Client: The target is microtubule-associated proteins 1A/1B light chain 3C, from Pancrustacea: MKLYEVKAEASRQQEVANIRSKFPNKIPVVVERYAKESTLPVLDKTKFLVPQELTMSQFVTILRNRMQLQSTMSFYLLVNNRSLVSLSRPLSEVYRECRDDDGFLYVTYASQEVFG

The starting nanobody, numbered sequentially along the chain, is: EVQLVESGGGLVQPGGSLRLSCAASGFNFEYYNMSWVRQAPGKGLEWVAVIWALASSTDYVDSVKGRFTISRDNAKKSLYLQMNSLRAEDTAVYYCARTRLEEYFTPESVDVRGQGTLVTVSS

Modelled complex:
Amino acid sequence: MKLYEVKAEASRQQEVANIRSKFPNKIPVVVERYAKESTLPVLDKTKFLVPQELTMSQFVTILRNRMQLQSTMSFYLLVNNRSLVSLSRPLSEVYRECRDDDGFLYVTYASQEVFG
Amino acid sequence: EVQLVESGGGLVQPGGSLRLSCAASGFNFEYYNMSWVRQAPGKGLEWVAVIWALASSTDYVDSVKGRFTISRDNAKKSLYLQMNSLRAEDTAVYYCARTRLEEYFTPESVDVRGQGTLVTVSS
């Protein structure tokens, strides 16, 4: 339904606006499993609020810990479902360059073994 | 099992200071946002402060800004609250709390808390 799709985006935009007003130095992130992923676990929740100074590497470490991944398990984050970003970059830079029009940063996790 | 044990509460005069401590065990402490929440007599729970995982970022309820400092020591799995310039309205049971993952948008959300430590500020 086109009206519901517009209202759903407006609702997400308002959610981000409220969060950014209360926590201006935090990044709202949606974390999704890659659609064809078969080895990494599904996170039970997809929304994260992270400090903007966190690097992508630190964020990966948080997610790996929350999924209880063994150190040998491959884990990659893709921004906008396609692009790897440098792990040294802070989320403030990634957010500025790659955030969605609704205000969330969308990231997808995958294992390299599924594609390799 | 996840455990949070608070200590450091006591009786203090207005304008005084206290430092609360919380010992955490049973989880990977450094990867979780941690909070202090409090409950004044006859009142509901109030979020006081949060310290975010892996970053030094902190946030406070307006009534304690400039007076309270939240900190953590990940090596000791410990959370702290330094409370200065205490007022009678700060009288409450203070709880160490782990914030729920899905509630990163609302730091008042708590999935585990300790037994609490009583702080009494009497004039």

Consultant: All structures and outcomes here are computed from models of the interface, not measured.

Client: How does a nanobody mutant with p.Ala55Gly, p.Leu101Gly and p.Phe105Tyr fare?

Consultant: It comes out far behind in the prediction, with no reliable pose. Originally, Ala55 in CDR2 rests on target Pro51 and Glu53, while in CDR3 Leu101 meets target Arg66 and Phe105 grazes target Phe23. Glycines may cost packing and loosen the loops, but no single mutation can be blamed.

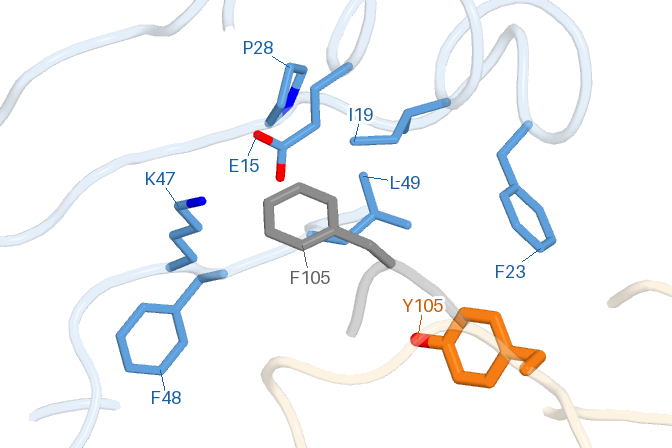
Mutation p.Phe105Tyr overlaid near target Ile19, Phe23 and Phe48, with the old side chain gray, the new orange and target residues blue. The close-ups each come from a single predicted structure, whose polar contacts are dashed; the text counts only contacts that most of the models share.

Client: What about p.Trp52Gly in CDR2?

Consultant: The calculation strongly disfavors it. Trp52 lies against target Lys26, Leu49 and Pro51, and with glycine the binder cannot be placed confidently. The broad ring probably anchors it on this largely nonpolar patch.

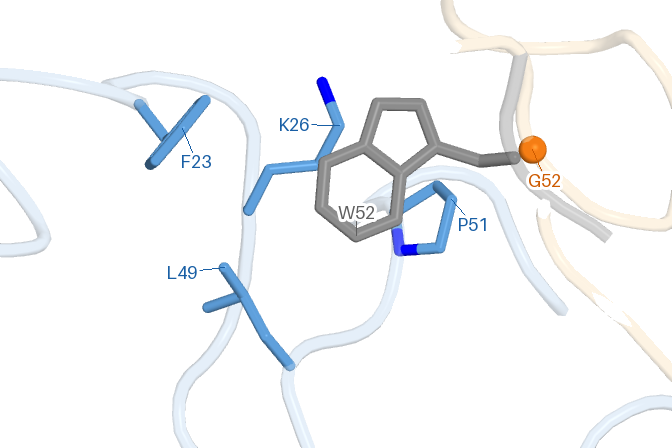
Mutation p.Trp52Gly overlaid near target Lys26, Leu49 and Pro51.

Client: And p.Tyr32Thr in CDR1?

Consultant: The modelled interface improves, making this the current lead. Tyr32 only brushes target Arg66, and the smaller threonine has no consistent partner, so its contacts do not explain the gain.

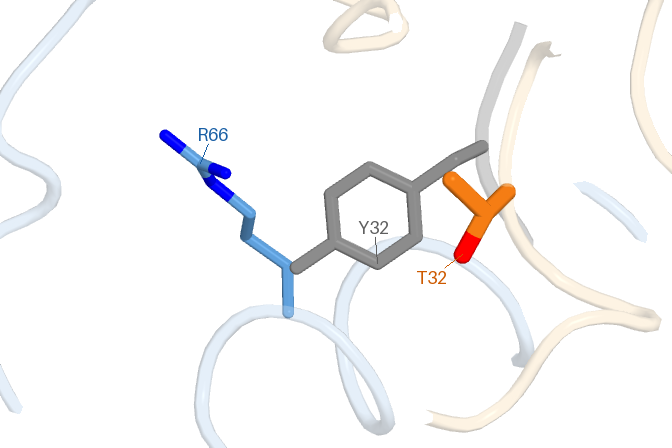
Mutation p.Tyr32Thr beside target Arg66.

Client: What does p.Leu101Val do on top of that?

Consultant: The prediction is essentially unchanged, so leucine stays. In the current lead, Leu101 skims target Phe48 and Ile62. Valine settles against that phenylalanine and binder Glu102 gains contact with target Lys47, without net benefit.

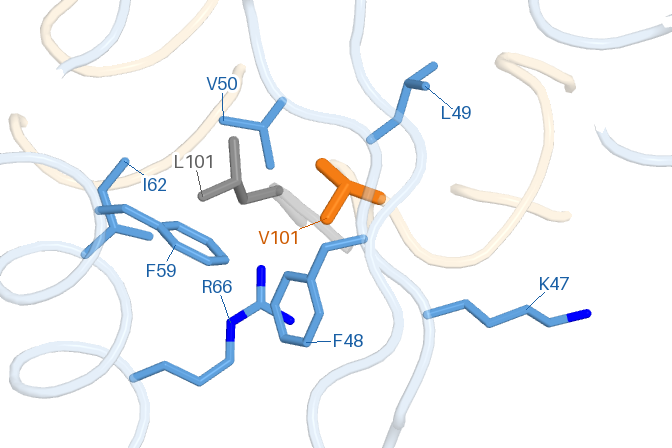
Mutation p.Leu101Val with target Lys47, Phe48 and Ile62.

Client: How about p.Asn28Ser in CDR1?

Consultant: It comes out about level and is not kept. Asparagine's packing against target Asn65 gives way to a serine hydrogen bond, apparently an even trade between small polar groups.

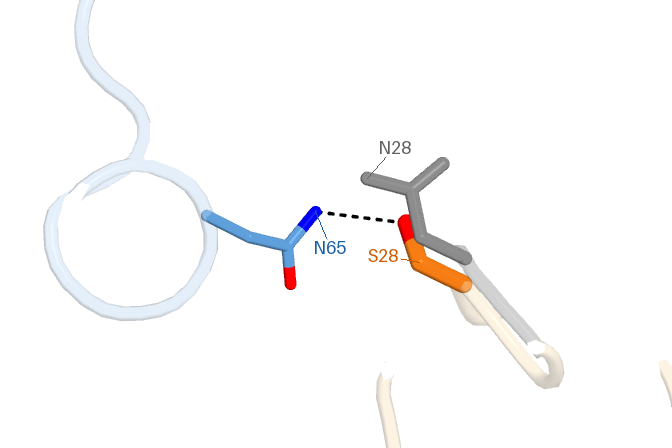
Mutation p.Asn28Ser beside target Asn65.

Client: And p.Tyr31Asn in the same loop?

Consultant: It is expected to reduce affinity sharply. Tyr31 covers target Thr61 and Asn65, whereas the mutant has no dependable pose. A short amide probably cannot replace the ring's flat packing surface.

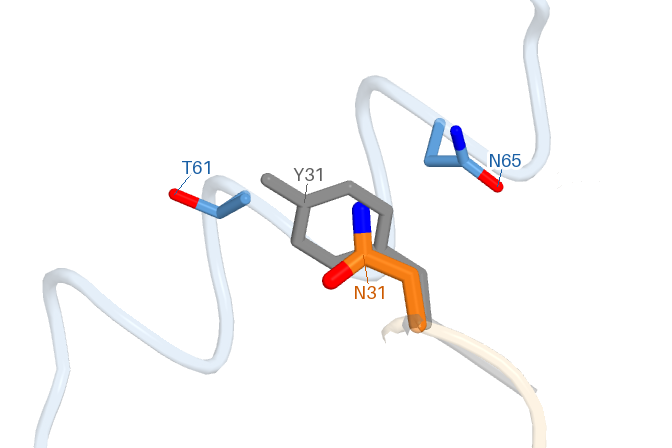
Mutation p.Tyr31Asn overlaid near target Thr61 and Asn65.

Client: What happens with p.Leu101Phe?

Consultant: The calculation shows no real preference, and the current lead stands. Phenylalanine presses against target Phe48 and Ile62, which leucine hardly reaches. As with valine, extra hydrophobic contact here does not bring an advantage.

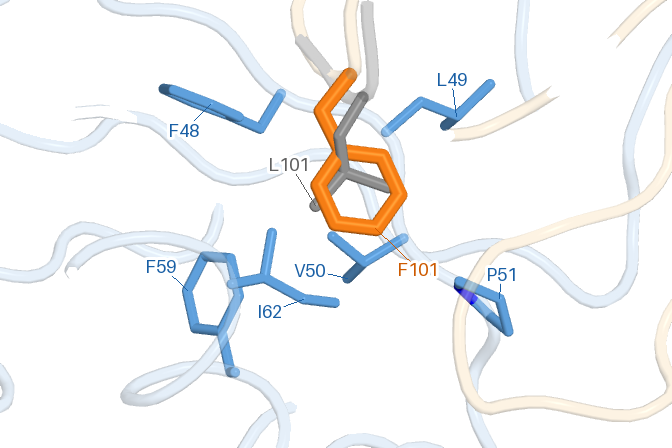
Mutation p.Leu101Phe with target Phe48 and Ile62.

Client: Suppose p.Trp52Ser, p.Glu102Trp and p.Tyr104Asp come together?

Consultant: That mutant is heavily disfavored and has no convincing pose. It removes the Trp52 ring, the salt bridge from Glu102 to target Arg66, and the packing of Tyr104 against target Lys47 and Leu49. Given the glycine result, losing Trp52 might suffice, but the effects are not separated.

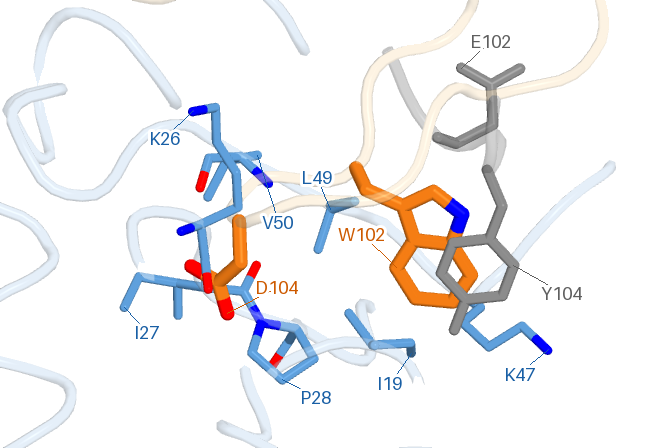
Mutations p.Glu102Trp and p.Tyr104Asp overlaid near target Ile19, Lys47 and Leu49.

Client: What about p.Leu101Pro?

Consultant: It is favored by the calculation and joins Thr32 in the current lead. Leucine's glancing contacts give way to a backbone hydrogen bond with target Arg66, and binder Tyr104 now meets target Phe48. Proline restricts the backbone, so it may help by shaping CDR3.

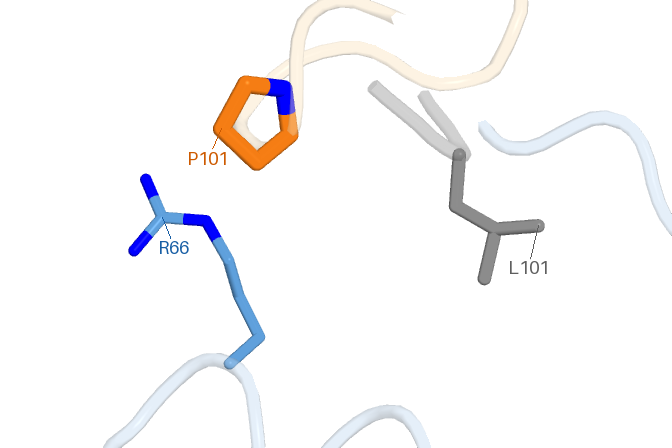
Mutation p.Leu101Pro superimposed beside target Arg66.

Client: How do p.Ala55Gly, p.Tyr104Trp and p.Glu108Ser fare together?

Consultant: The modelled interface deteriorates greatly. Trp104 trades tyrosine's contact with target Phe48 for target Glu15, Ile19, Lys47 and Leu49. Meanwhile, position 55 lets go of target Pro51 and Glu53, and position 108 of target Phe23. Either those losses or the bulkier ring could be responsible.

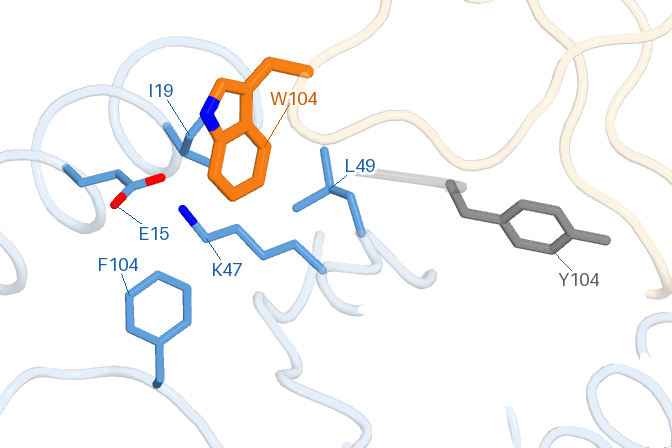
Mutation p.Tyr104Trp superimposed near target Glu15, Ile19, Lys47 and Leu49.

Client: And p.Ser57Tyr in CDR2?

Consultant: It falls far behind in the prediction, leaving the pose uncertain. Ser57 hydrogen-bonds to target Lys26 and sits against target Pro51. Tyrosine carries its hydroxyl much farther out and probably crowds this spot.

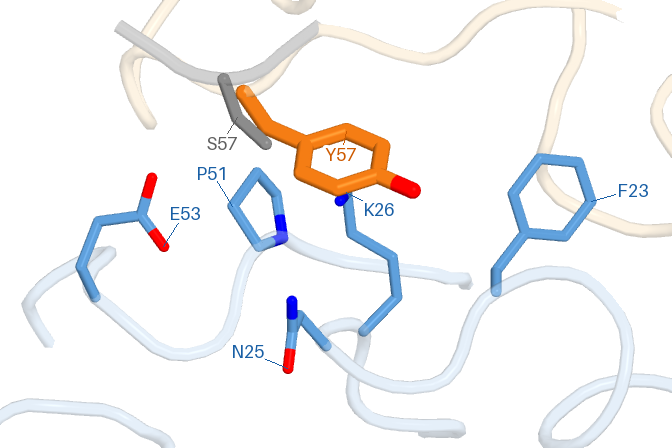
Mutation p.Ser57Tyr overlaid near target Lys26 and Pro51.

Client: What if p.Thr32Tyr restores the starting residue?

Consultant: A large drop in affinity is expected, and no reliable pose emerges. Thr32 has no stable target contact to lose, so the cause is unclear. The ring may fit poorly in the arrangement adopted with Pro101.

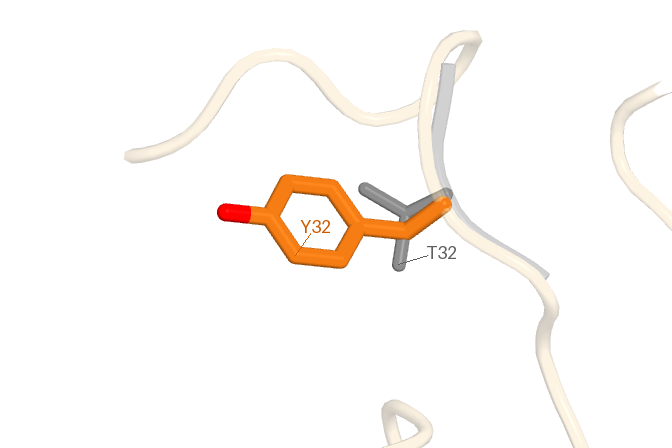
Mutation p.Thr32Tyr overlaid on the earlier pose, with no target residue close enough to draw.

Client: How about p.Asp59Tyr in CDR2?

Consultant: It is strongly disfavored, and the binder's placement becomes doubtful. Asp59 touches target Phe23 and forms a salt bridge with target Lys26. Neutral tyrosine cannot supply that charge pairing, which probably matters.

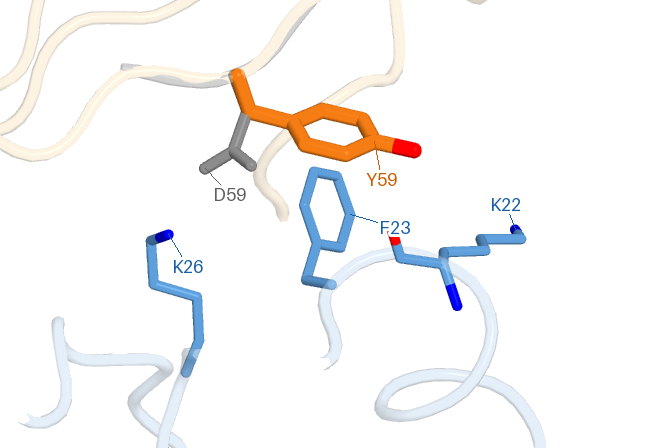
Mutation p.Asp59Tyr overlaid near target Lys22, Phe23 and Lys26.

Client: And p.Tyr31Trp?

Consultant: This mutant trails far behind in the prediction. Tyrosine's fit against target Thr61 and Asn65 gives way to an uncertain pose. Together with the asparagine result, that suggests its particular size and shape matter.

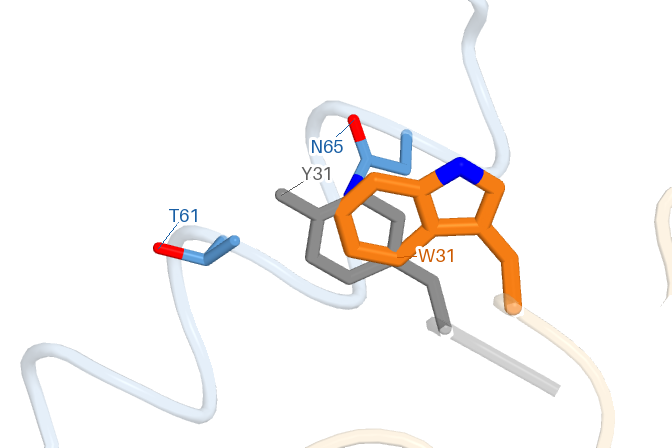
Mutation p.Tyr31Trp with target Thr61 and Asn65.

Client: What does p.Phe105Tyr do alone?

Consultant: The modelled interface deteriorates sharply. In the current lead, Phe105 nestles among target Glu15, Ile19, Pro28, Lys47, Phe48 and Phe104. Tyrosine holds no lasting contact, perhaps because burying its hydroxyl there is costly. Binder Arg100 gains a salt bridge to target Asp44, and binder Glu103 a backbone hydrogen bond to target Lys47. However, binder Glu102 approaches the like charge of that aspartate, and binder Asn28 loses its packing against target Asn65.

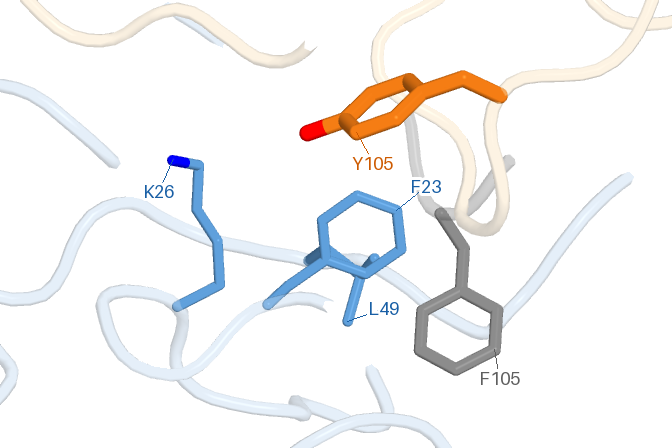
Mutation p.Phe105Tyr superimposed near target Phe23, Lys26 and Leu49.

Client: What about p.Asn28Ser, p.Ala55Lys and p.Asp59Glu?

Consultant: The calculation puts this mutant far behind, without a trustworthy pose. Ser28 is neutral in an earlier background, so suspicion falls on the others. Lysine may crowd target Pro51 and Glu53, where alanine fits, and the longer glutamate may misalign the salt bridge to target Lys26.

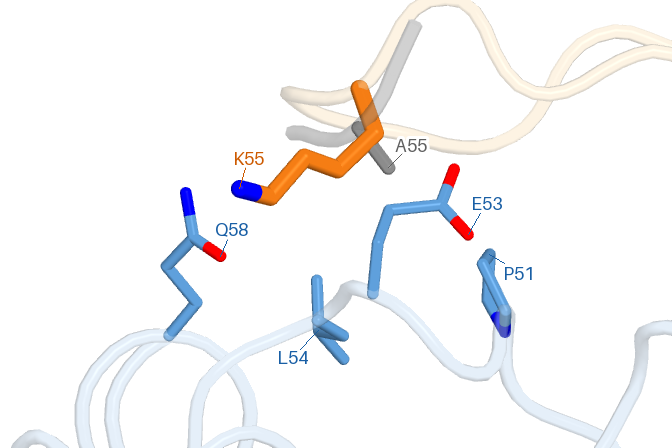
Mutation p.Ala55Lys overlaid near target Pro51 and Glu53.

Client: And p.Leu54Phe, p.Glu103Asp and p.Phe105Tyr?

Consultant: Together they are expected to enhance affinity, and all three enter the current lead. Phe54 in CDR2 keeps leucine's contacts with target Gln58 and Ile62 and adds target Thr61. Where Glu103 grazes target Lys47, Asp103 forms a salt bridge with target Lys45. Tyr105 leaves phenylalanine's pocket to lie on target Phe23 and Leu49.

Elsewhere, binder Thr32 and the Tyr31 backbone gain hydrogen bonds to target Asn65, and Trp52 exchanges target Lys26 for Val50, while binder Asn28 and Ala55 lose some packing. Since Tyr105 alone is strongly disfavored, its companions probably accommodate or offset it, though neither can be credited individually.

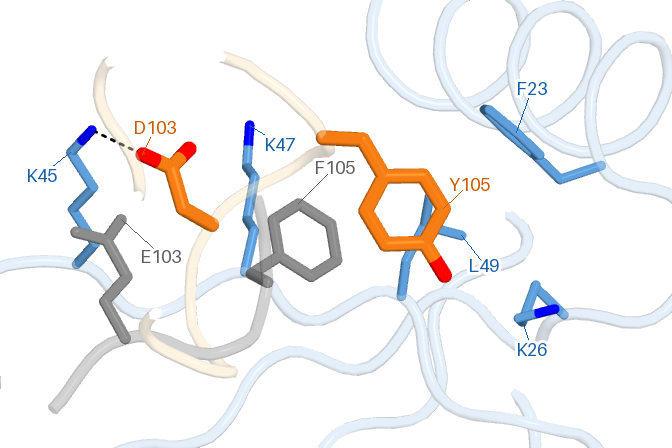
Mutations p.Phe105Tyr and p.Glu103Asp superimposed near target Phe23, Lys45 and Leu49.

Client: How do p.Tyr31Trp, p.Pro101Met and p.Glu102Asp fare?

Consultant: They come out far behind in the prediction. Trp31 retains tyrosine's contacts here, and Met101 keeps target Phe48 and Ile62 while swapping target Arg66 for Phe59. The shorter Asp102 loses the salt bridge to that arginine, and binder Tyr104 leaves target Lys47. These losses, or a looser loop, may outweigh a new salt bridge between binder Arg100 and target Asp44.

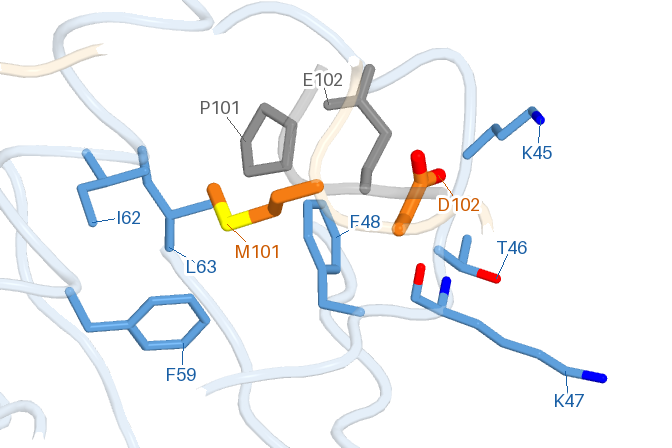
Mutations p.Glu102Asp and p.Pro101Met with target Lys45, Phe48, Phe59 and Ile62.

Client: What happens with p.Asp59Trp, p.Arg100Gln and p.Pro101Ile?

Consultant: The calculation strongly disfavors them, and the binder shifts position. Trp59 reaches target Lys22 but gives up the salt bridge to target Lys26. Gln100 removes a positive charge beside target Arg66, while Ile101 moves from target Ile62 and Arg66 toward Ile19, Lys47 and Leu49. Despite new contacts elsewhere, binder Tyr31 and Thr32 lose their hydrogen bonds to target Asn65. Relieving one repulsion apparently cannot pay for the rearrangement.

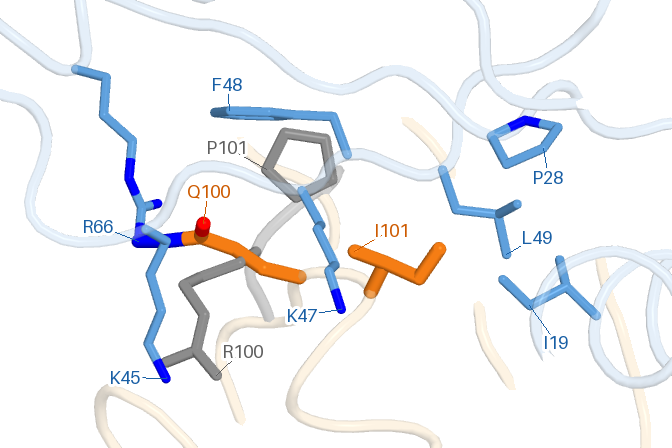
Mutations p.Pro101Ile and p.Arg100Gln superimposed near target Lys45, Phe48 and Arg66.

Client: Which design is best overall?

Consultant: The one carrying p.Tyr32Thr, p.Leu54Phe, p.Leu101Pro, p.Glu103Asp and p.Phe105Tyr. It comes out far ahead of the start, with a confidently predicted interface. Its sequence is: EVQLVESGGGLVQPGGSLRLSCAASGFNFEYTNMSWVRQAPGKGLEWVAVIWAFASSTDYVDSVKGRFTISRDNAKKSLYLQMNSLRAEDTAVYYCARTRPEDYYTPESVDVRGQGTLVTVSS

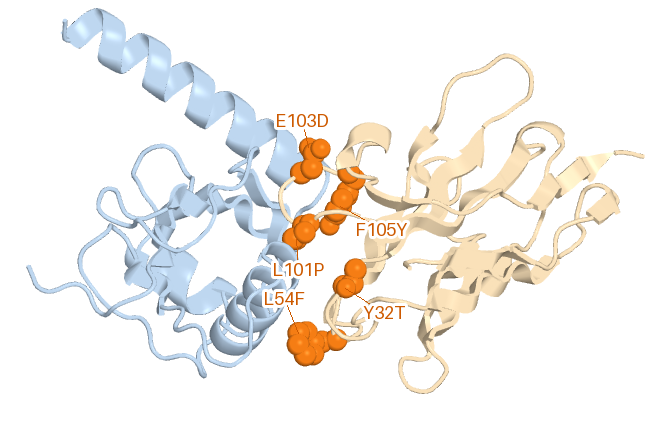
The whole final complex, target pale blue and binder pale orange, with side chains that differ from the start as orange spheres.

Client: What does this target want from a binder?

Consultant: The predictions favor aromatic packing supported by well-placed acids. Binder Trp52 covers the hydrophobic surface around target Leu49, Val50 and Pro51, while Tyr31 and Phe54 lie along the helix bearing target Thr61, Ile62 and Asn65. Binder Tyr104 and Tyr105 share target Leu49, with Tyr104 also hydrogen-bonding to target Glu15. Binder Asp59, Glu102 and Asp103 pair with target Lys26, Arg66 and Lys45, respectively.

They also favor compact binder residues at 32, 55 and 57, and proline at 101 over larger hydrophobic side chains. They disfavor stripping the ring from 52, replacing Tyr31, putting bulk at 32, 57 or 59, and introducing Tyr105 without its accompanying mutations.